Q: The target is nicotinate-nucleotide adenylyltransferase from Flavobacteriaceae, or possibly one domain of it. Its sequence is: MRTLVSILAVCLTFASYAQKDNNQATSIALEDVLITSNANYLQAVQDESTPATVKKLQREVATYSLRENSEFDQSVKTPFEMVFKNAHGQIDAFYDVSGKVISSYEKFRNILLPEPIRDQVFHDNLDWEMISNQYSSSYTLDNKIRRTYKIKLQNGKHKKDVIIKLPN

The starting design, a 76-residue minibinder, is: WPWWWWWLSLLSSSLTSLIRKIIKLIIIIITAISILNRMNQRDEDGDEWDDEDDREQRKEVVIVLLQYFLREFLEE

A model of the two together, with the target as the first chain:
């Protein structure tokens, strides 16, 4: 009798057993892995003053399940890109095969600026009014984050831009 | 049996492996370039605030991504 048939039967049995016994445990473990492996991402991109709509989108990035995406192919070791959008902006997120965020770039318009940024802008611009702002950031695996705030100010007929980059 | 077929078989195996690695490397680089181009062009409104710092942020994101997958490729 052919050992190929025996090997195939064992493989099918193992796959079926793993599927049944581990479906709920696998689902729970996958969510835990996604949350745990992307905790560094969330900690790096979020602070106390991050607006809720920005935080919600960032949480979607951190908890996104690659295995549920029909375009995901584990055998191809190329970066998997996802774009997450809301009314204020978007996040480009790049994942490895394990669902870990390797890097991200985000750009948002007209957000509620963090209080330290507002204080810095208006310290020397007391008579000026903010008419718009833009926030961008880049995150990389070393927990390196760069943030840029661009604020357009107006005083009567006069307009100017203030640009704040962190860390400086 | 002829030793030239043995030599051709050995060369073919090594050549196939080398070609496969080169194709994978090319795919990684093309993917990174494609990602960067899409990121640079995504704002259809022609955002006048897109400056060199924003481009540098996008480049950094893609460069780290490229380095990560190149390292995985080399480690096989």

Where do they meet?

A: Two binder helices and their connecting loop lie across the target's strands. They cover a nonpolar patch around the target's Pro79, Phe94, Ile102 and Tyr105, bordered by acidic Glu81 and Asp92 and basic Lys107, Arg146, Lys150 and Lys165. All structures and binding changes here are computed, not measured.

Q: What happens to binding when the binder carries V61A, L65H and F69L?

A: It probably deteriorates sharply. These three second-helix residues originally cover the target's Pro79, Phe94 and Ile102. The variant has no reliable pose, perhaps because smaller or more polar side chains cannot fill that patch.

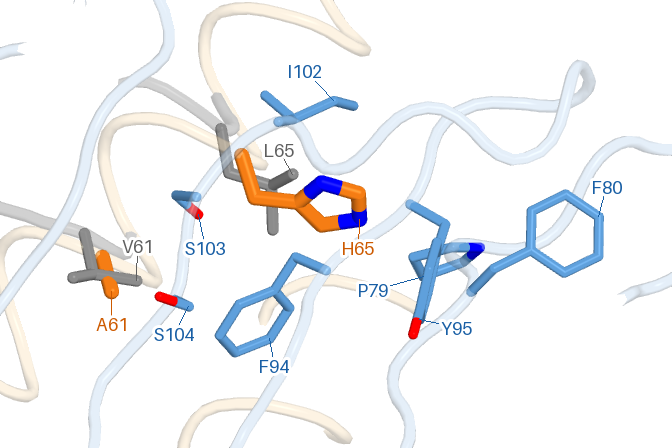
V61A and L65H near the target's Pro79, Phe94 and Ile102, with old side chains gray, new ones orange and target residues blue. The close-ups each come from a single predicted structure, whose polar contacts are dashed; the discussion ignores those that don't recur across predictions.

Q: Does the M39N variant retain less affinity than the starting design?

A: Yes, far less is predicted. The binder's Met39 rests against the target's Phe94 and Tyr105, and with asparagine no dependable pose emerges. A short, polar amide seems a poor partner for those rings.

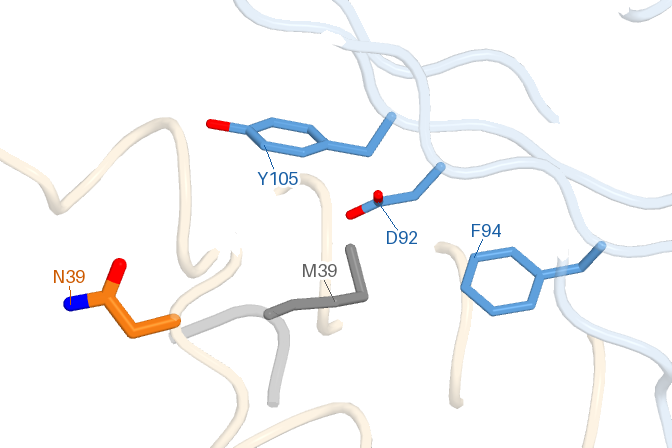
M39N near the target's Asp92, Phe94 and Tyr105, with the variant laid onto the earlier pose.

Q: Would M39I with F69T count as affinity-maturing?

A: No, predicted affinity erodes. The binder's Ile39 keeps both aromatic contacts, while Thr69 only grazes the target's Thr78 and Pro79, where phenylalanine also reached Lys77, Asp96 and Ile102. Either mutation could be responsible.

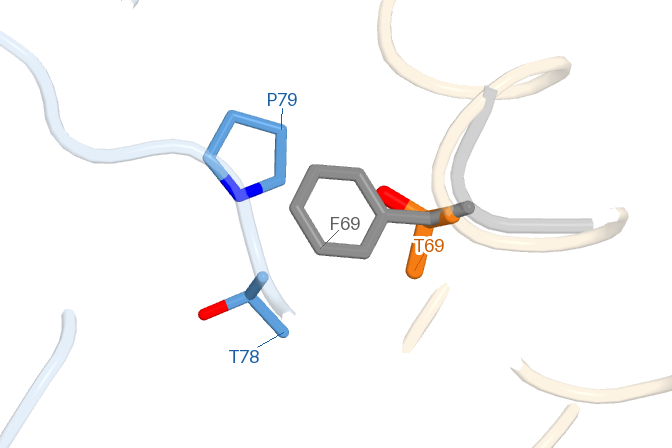
F69T near the target's Thr78 and Pro79, with the old binder laid onto the new pose.

Q: How does binding respond to I35Y and D53Q?

A: It probably weakens. On the first helix, Tyr35 keeps contact with the target's Phe94 and adds a hydrogen bond to Asp92. On the second, neutral Gln53 gives up aspartate's salt bridges to the target's Arg146 and Lys165 and its hydrogen bond to Thr148, which may outweigh that gain.

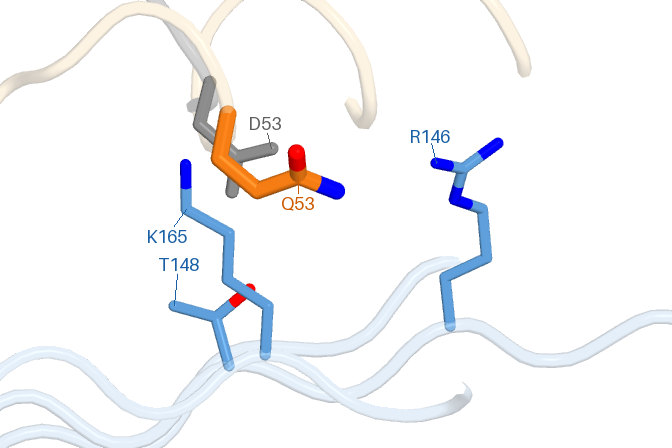
D53Q near the target's Arg146, Thr148 and Lys165.

Q: Is there less affinity with R58I and F69T?

A: No, more is predicted, and this becomes the working design. Isoleucine preserves the second helix's contact with the target's Tyr105, giving up a hydrogen bond but removing Arg58's positive charge from beside the target's Lys107. That relief may explain the gain, since Thr69 keeps only the target's Pro79 as a partner, but neither mutation is tested alone.

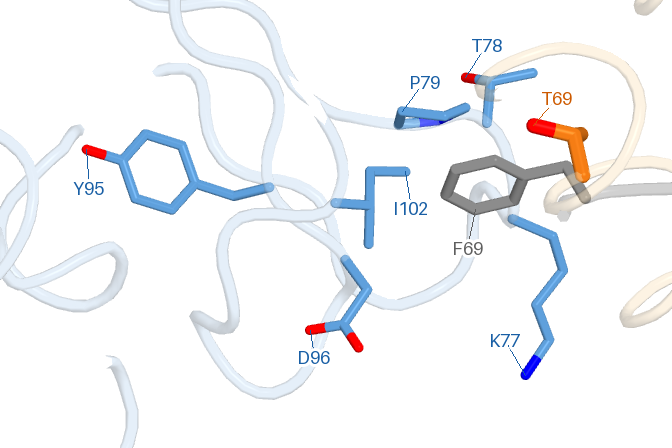
F69T near the target's Pro79, Asp96 and Ile102.

Q: Does I35V mature affinity?

A: No, predicted affinity stays flat. Valine touches the target's Phe94 just as isoleucine does, so the extra carbon appears dispensable. The working design keeps Ile35.

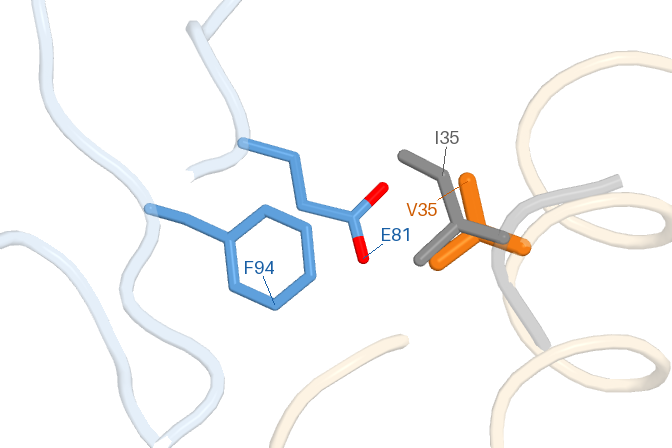
I35V near the target's Glu81 and Phe94.

Q: What do R42M and D54W do to binding?

A: It probably falls steeply. The binder's Arg42 forms salt bridges with the target's Glu81 and Asp92, while its Asp54 pairs with Lys107 and Lys150 and hydrogen-bonds to Gln134 and Ser136. Both replacements lie against the target's Tyr105, but nonpolar contact apparently cannot replace those polar links.

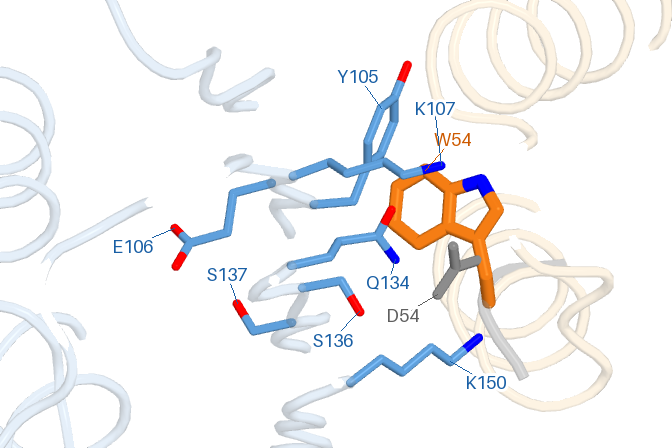
D54W near the target's Tyr105, Lys107, Ser136 and Lys150.

Q: Does the variant with D47A, W49K and D53E hold less affinity than the working design?

A: Yes, much less is expected. The binder's loop residue Trp49 spreads across the target's Asn133, Gln134, Lys150 and Lys152, whereas lysine finds no lasting contact and brings positive charge toward a basic area. That is the likeliest cause, because Glu53 preserves its salt bridges and Asp47 has little contact to lose.

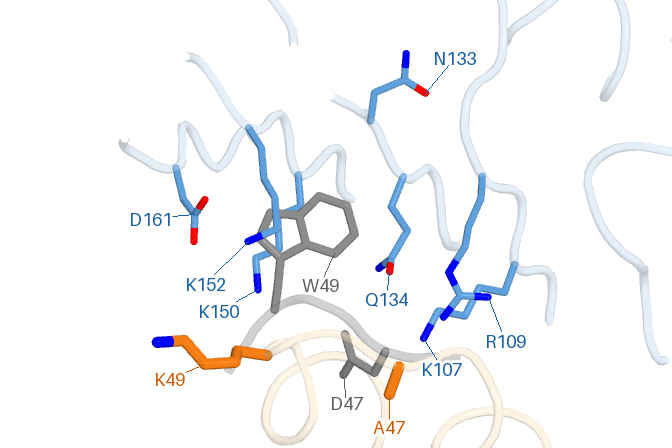
W49K and D47A near the target's Arg109, Gln134, Lys150 and Lys152.

Q: Would L65F be an affinity-maturing mutation?

A: Yes, predicted affinity rises, and the working design adopts it. Like leucine, the binder's Phe65 contacts the target's Pro79 and Phe94, but it reaches Phe80 instead of Ile102. The larger, flat ring probably fits this aromatic patch better.

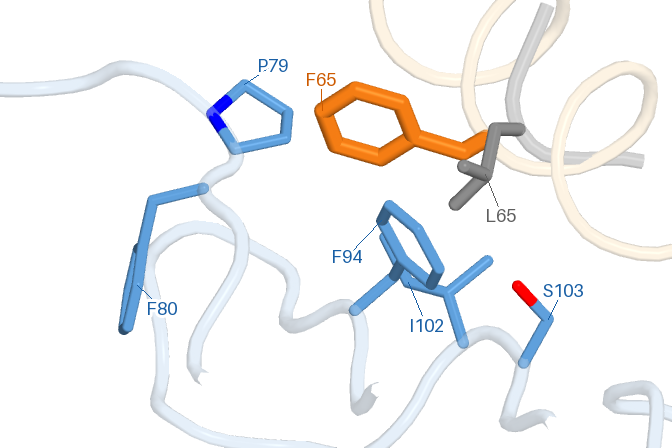
L65F near the target's Pro79, Phe80, Phe94 and Ile102.

Q: What happens with R42N, Q57R and V64Q?

A: Binding probably stays level, so none is kept. The binder's Asn42 loses arginine's salt bridge to the target's Asp92. Meanwhile, Arg57 hydrogen-bonds to the target's Ser136, Arg146 and Thr148, and Gln64 adds bonds to Leu141 and Asp142. Gains and losses may cancel.

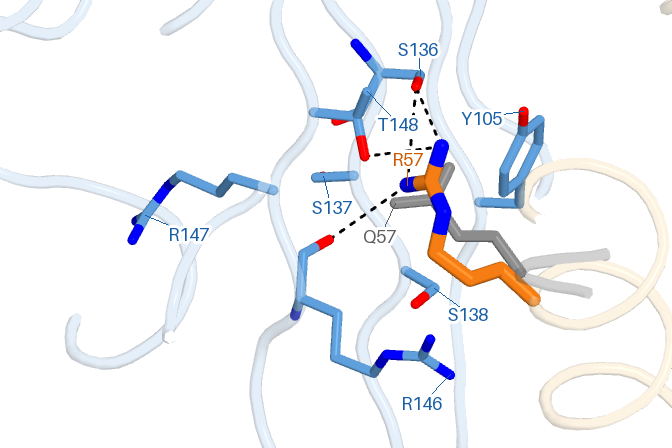
Q57R near the target's Tyr105, Ser136, Arg146 and Thr148.

Q: Do R38Y and E48Q leave less affinity?

A: No, about the same is predicted, and the working design stands. The binder loses Arg38's salt bridge to the target's Glu81 and Glu48's hydrogen bond to Ser132, and the replacements make little contact. Neither link seems essential.

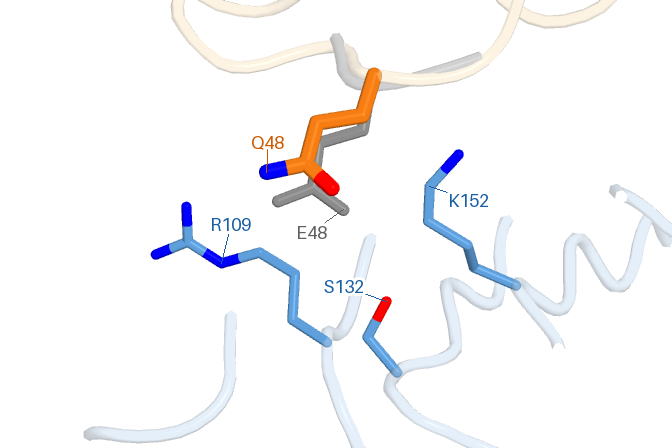
E48Q near the target's Arg109, Ser132 and Lys152.

Q: Are R38F and M39E affinity-maturing together?

A: No, modelled affinity erodes badly. The binder's Glu39 abandons methionine's contacts with the target's Phe94 and Tyr105 and puts negative charge beside Glu81 and Asp92. Phe38 exchanges a salt bridge for contact with the target's Lys77. Since the previous variant tolerates losing that bridge, Glu39 is the stronger suspect.

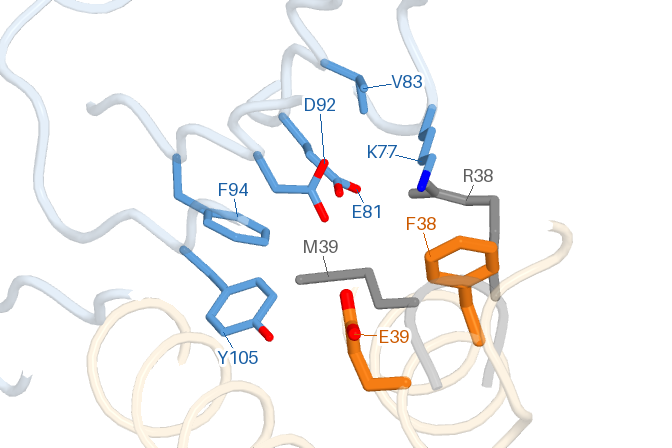
M39E and R38F near the target's Lys77, Glu81, Asp92 and Phe94.

Q: How does binding change with D54E, F65Y and E72Q?

A: It probably holds steady, and nothing is carried forward. The binder's Glu54 shifts its salt bridge from the target's Lys150 to Lys107. Tyr65 still covers the target's Pro79 and Phe94, though not Phe80, and Gln72 trades contact with Pro79 for a bond to Lys77's backbone. Retaining the acid and the ring may be enough.

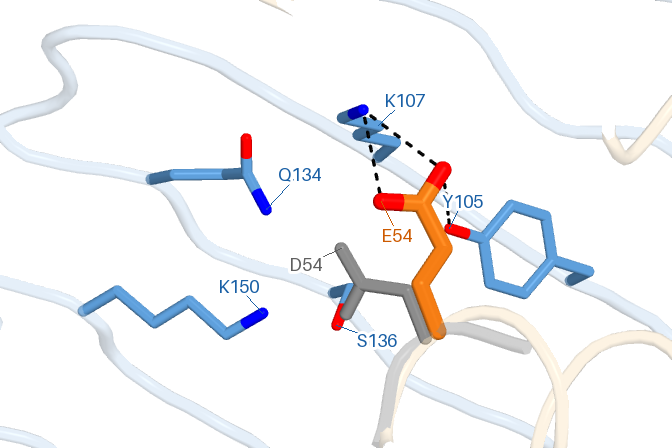
D54E near the target's Tyr105, Lys107 and Lys150.

Q: Does the G46L variant retain less affinity?

A: No, predicted affinity is about equal, so glycine stays. At the end of the first helix, either residue hydrogen-bonds to the target's Arg109 through backbone, which needs no particular side chain.

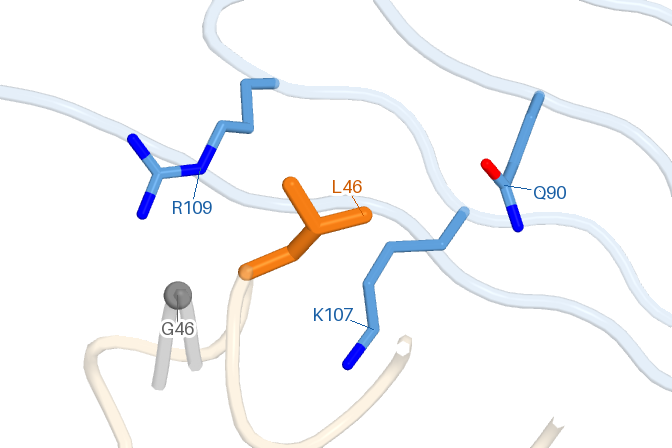
G46L near the target's Gln90, Lys107 and Arg109.

Q: Would I35H, D47M and D53Y mature affinity?

A: No, a large loss is predicted. The binder's His35 bonds to the target's Glu81 but leaves Phe94, while Met47 settles against Arg109 and Gln134. Tyr53 loses aspartate's links to the target's Lys165 and Thr148. Uncovering Phe94 and removing two acids from a basic area could both contribute.

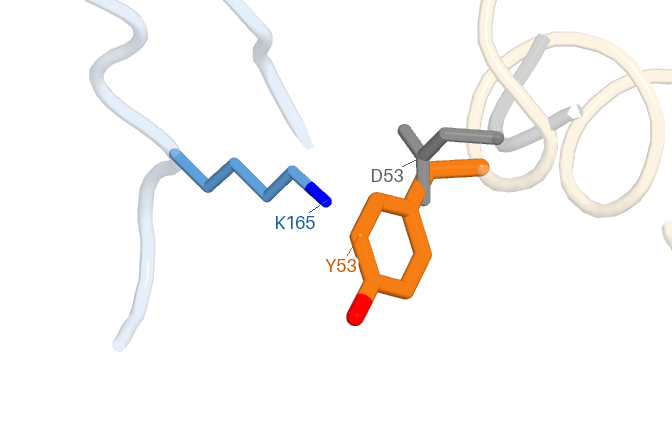
D53Y near the target's Lys165, with the old binder laid onto the new pose.

Q: What becomes of binding with M39F and Q57I?

A: It probably deteriorates greatly. The binder's Phe39 keeps the target's Asp92 and Phe94 but loses Tyr105. Ile57 touches only Tyr105, lacking the polar tip with which glutamine bonds to the target's Ser136 and the backbone of Arg146. Either loss could matter.

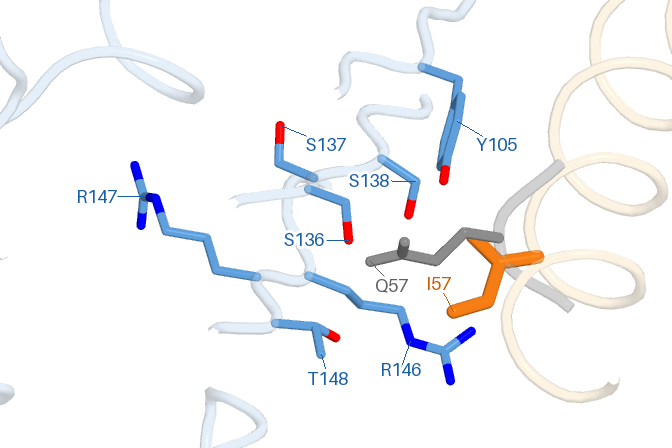
Q57I near the target's Tyr105, Ser136, Ser138 and Arg146.

Q: Is affinity lower with D43Y, G46L and Y68A?

A: No, it is predicted to be higher, and all three enter the working design. Where the binder's Asp43 makes polar links to the target's Tyr105 and Lys107, tyrosine lies across both, plus Gln90 and Asp92, hydrogen-bonding to Asp92 and the Tyr105 backbone. Leu46 now touches the target's Gln90 and Lys107. Ala68 trades the target's Asp96, Ile102 and Leu141 for Pro79. Tyr43 looks the likeliest contributor, but it is not isolated.

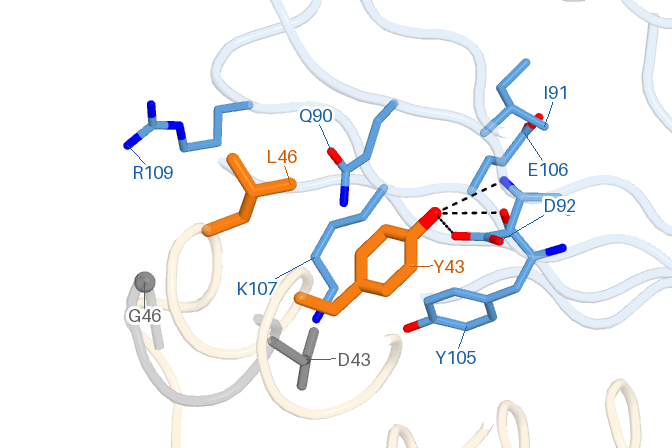
D43Y and G46L near the target's Gln90, Asp92, Tyr105 and Lys107.

Q: Does Y43D with Q57I count as affinity-maturing?

A: No, computed affinity erodes. The binder's Asp43 regains a salt bridge to the target's Lys107 but gives up Gln90 and Asp92, while Ile57 loses hydrogen bonds to Ser138 and Thr148. The two effects cannot be separated.

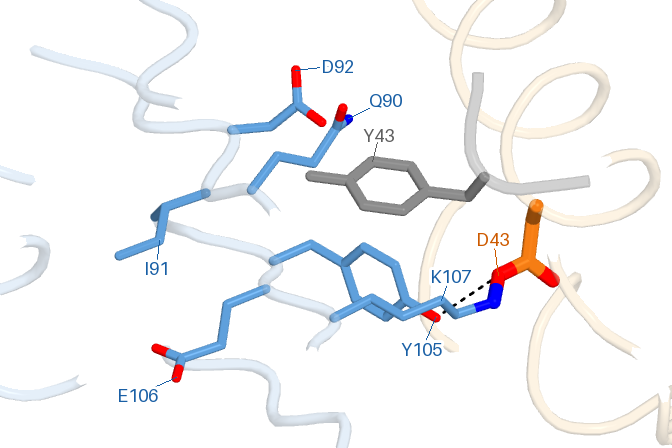
Y43D near the target's Gln90, Asp92, Tyr105 and Lys107.

Q: Which design comes out best overall?

A: The one carrying D43Y, G46L, R58I, L65F, Y68A and F69T. Its modelled interface is confident, and its predicted binding is far better than the starting design's. Its sequence is: WPWWWWWLSLLSSSLTSLIRKIIKLIIIIITAISILNRMNQRYEDLDEWDDEDDREQIKEVVIVFLQATLREFLEE

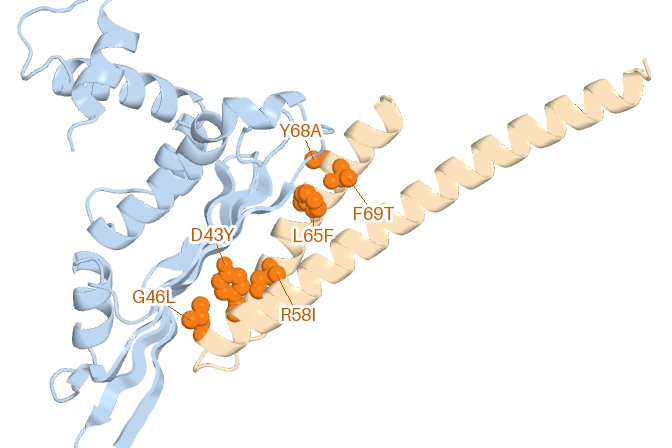
The final complex, with the target pale blue, the binder pale orange and side chains that differ from the start as orange spheres.

Q: What does this target want from a binder?

A: The predictions favor nonpolar cover for the target's Pro79, Phe80, Phe94 and Tyr105, supplied by the binder's Met39, Val61, an aromatic ring at 65 and isoleucine or valine at 35. Met39 and Phe65 have the clearest support, from single mutations. Large rings at binder positions 68 and 69 appear unnecessary.

Evidence from combined mutations favors the binder's Tyr43 across the target's Gln90 and Asp92, Trp49 against Lys150 and Lys152, and uncharged Ile58 against Tyr105. It also favors acids at binder positions 53 and 54, facing the target's lysines, and a long hydrogen-bonding side chain at 57.

The predictions argue against a polar residue at binder position 39, isoleucine at 57, and losing the loop's tryptophan or those acids. They also suggest keeping negative charge away from the target's Glu81 and Asp92, and positive charge away from its Lys107 and Lys150.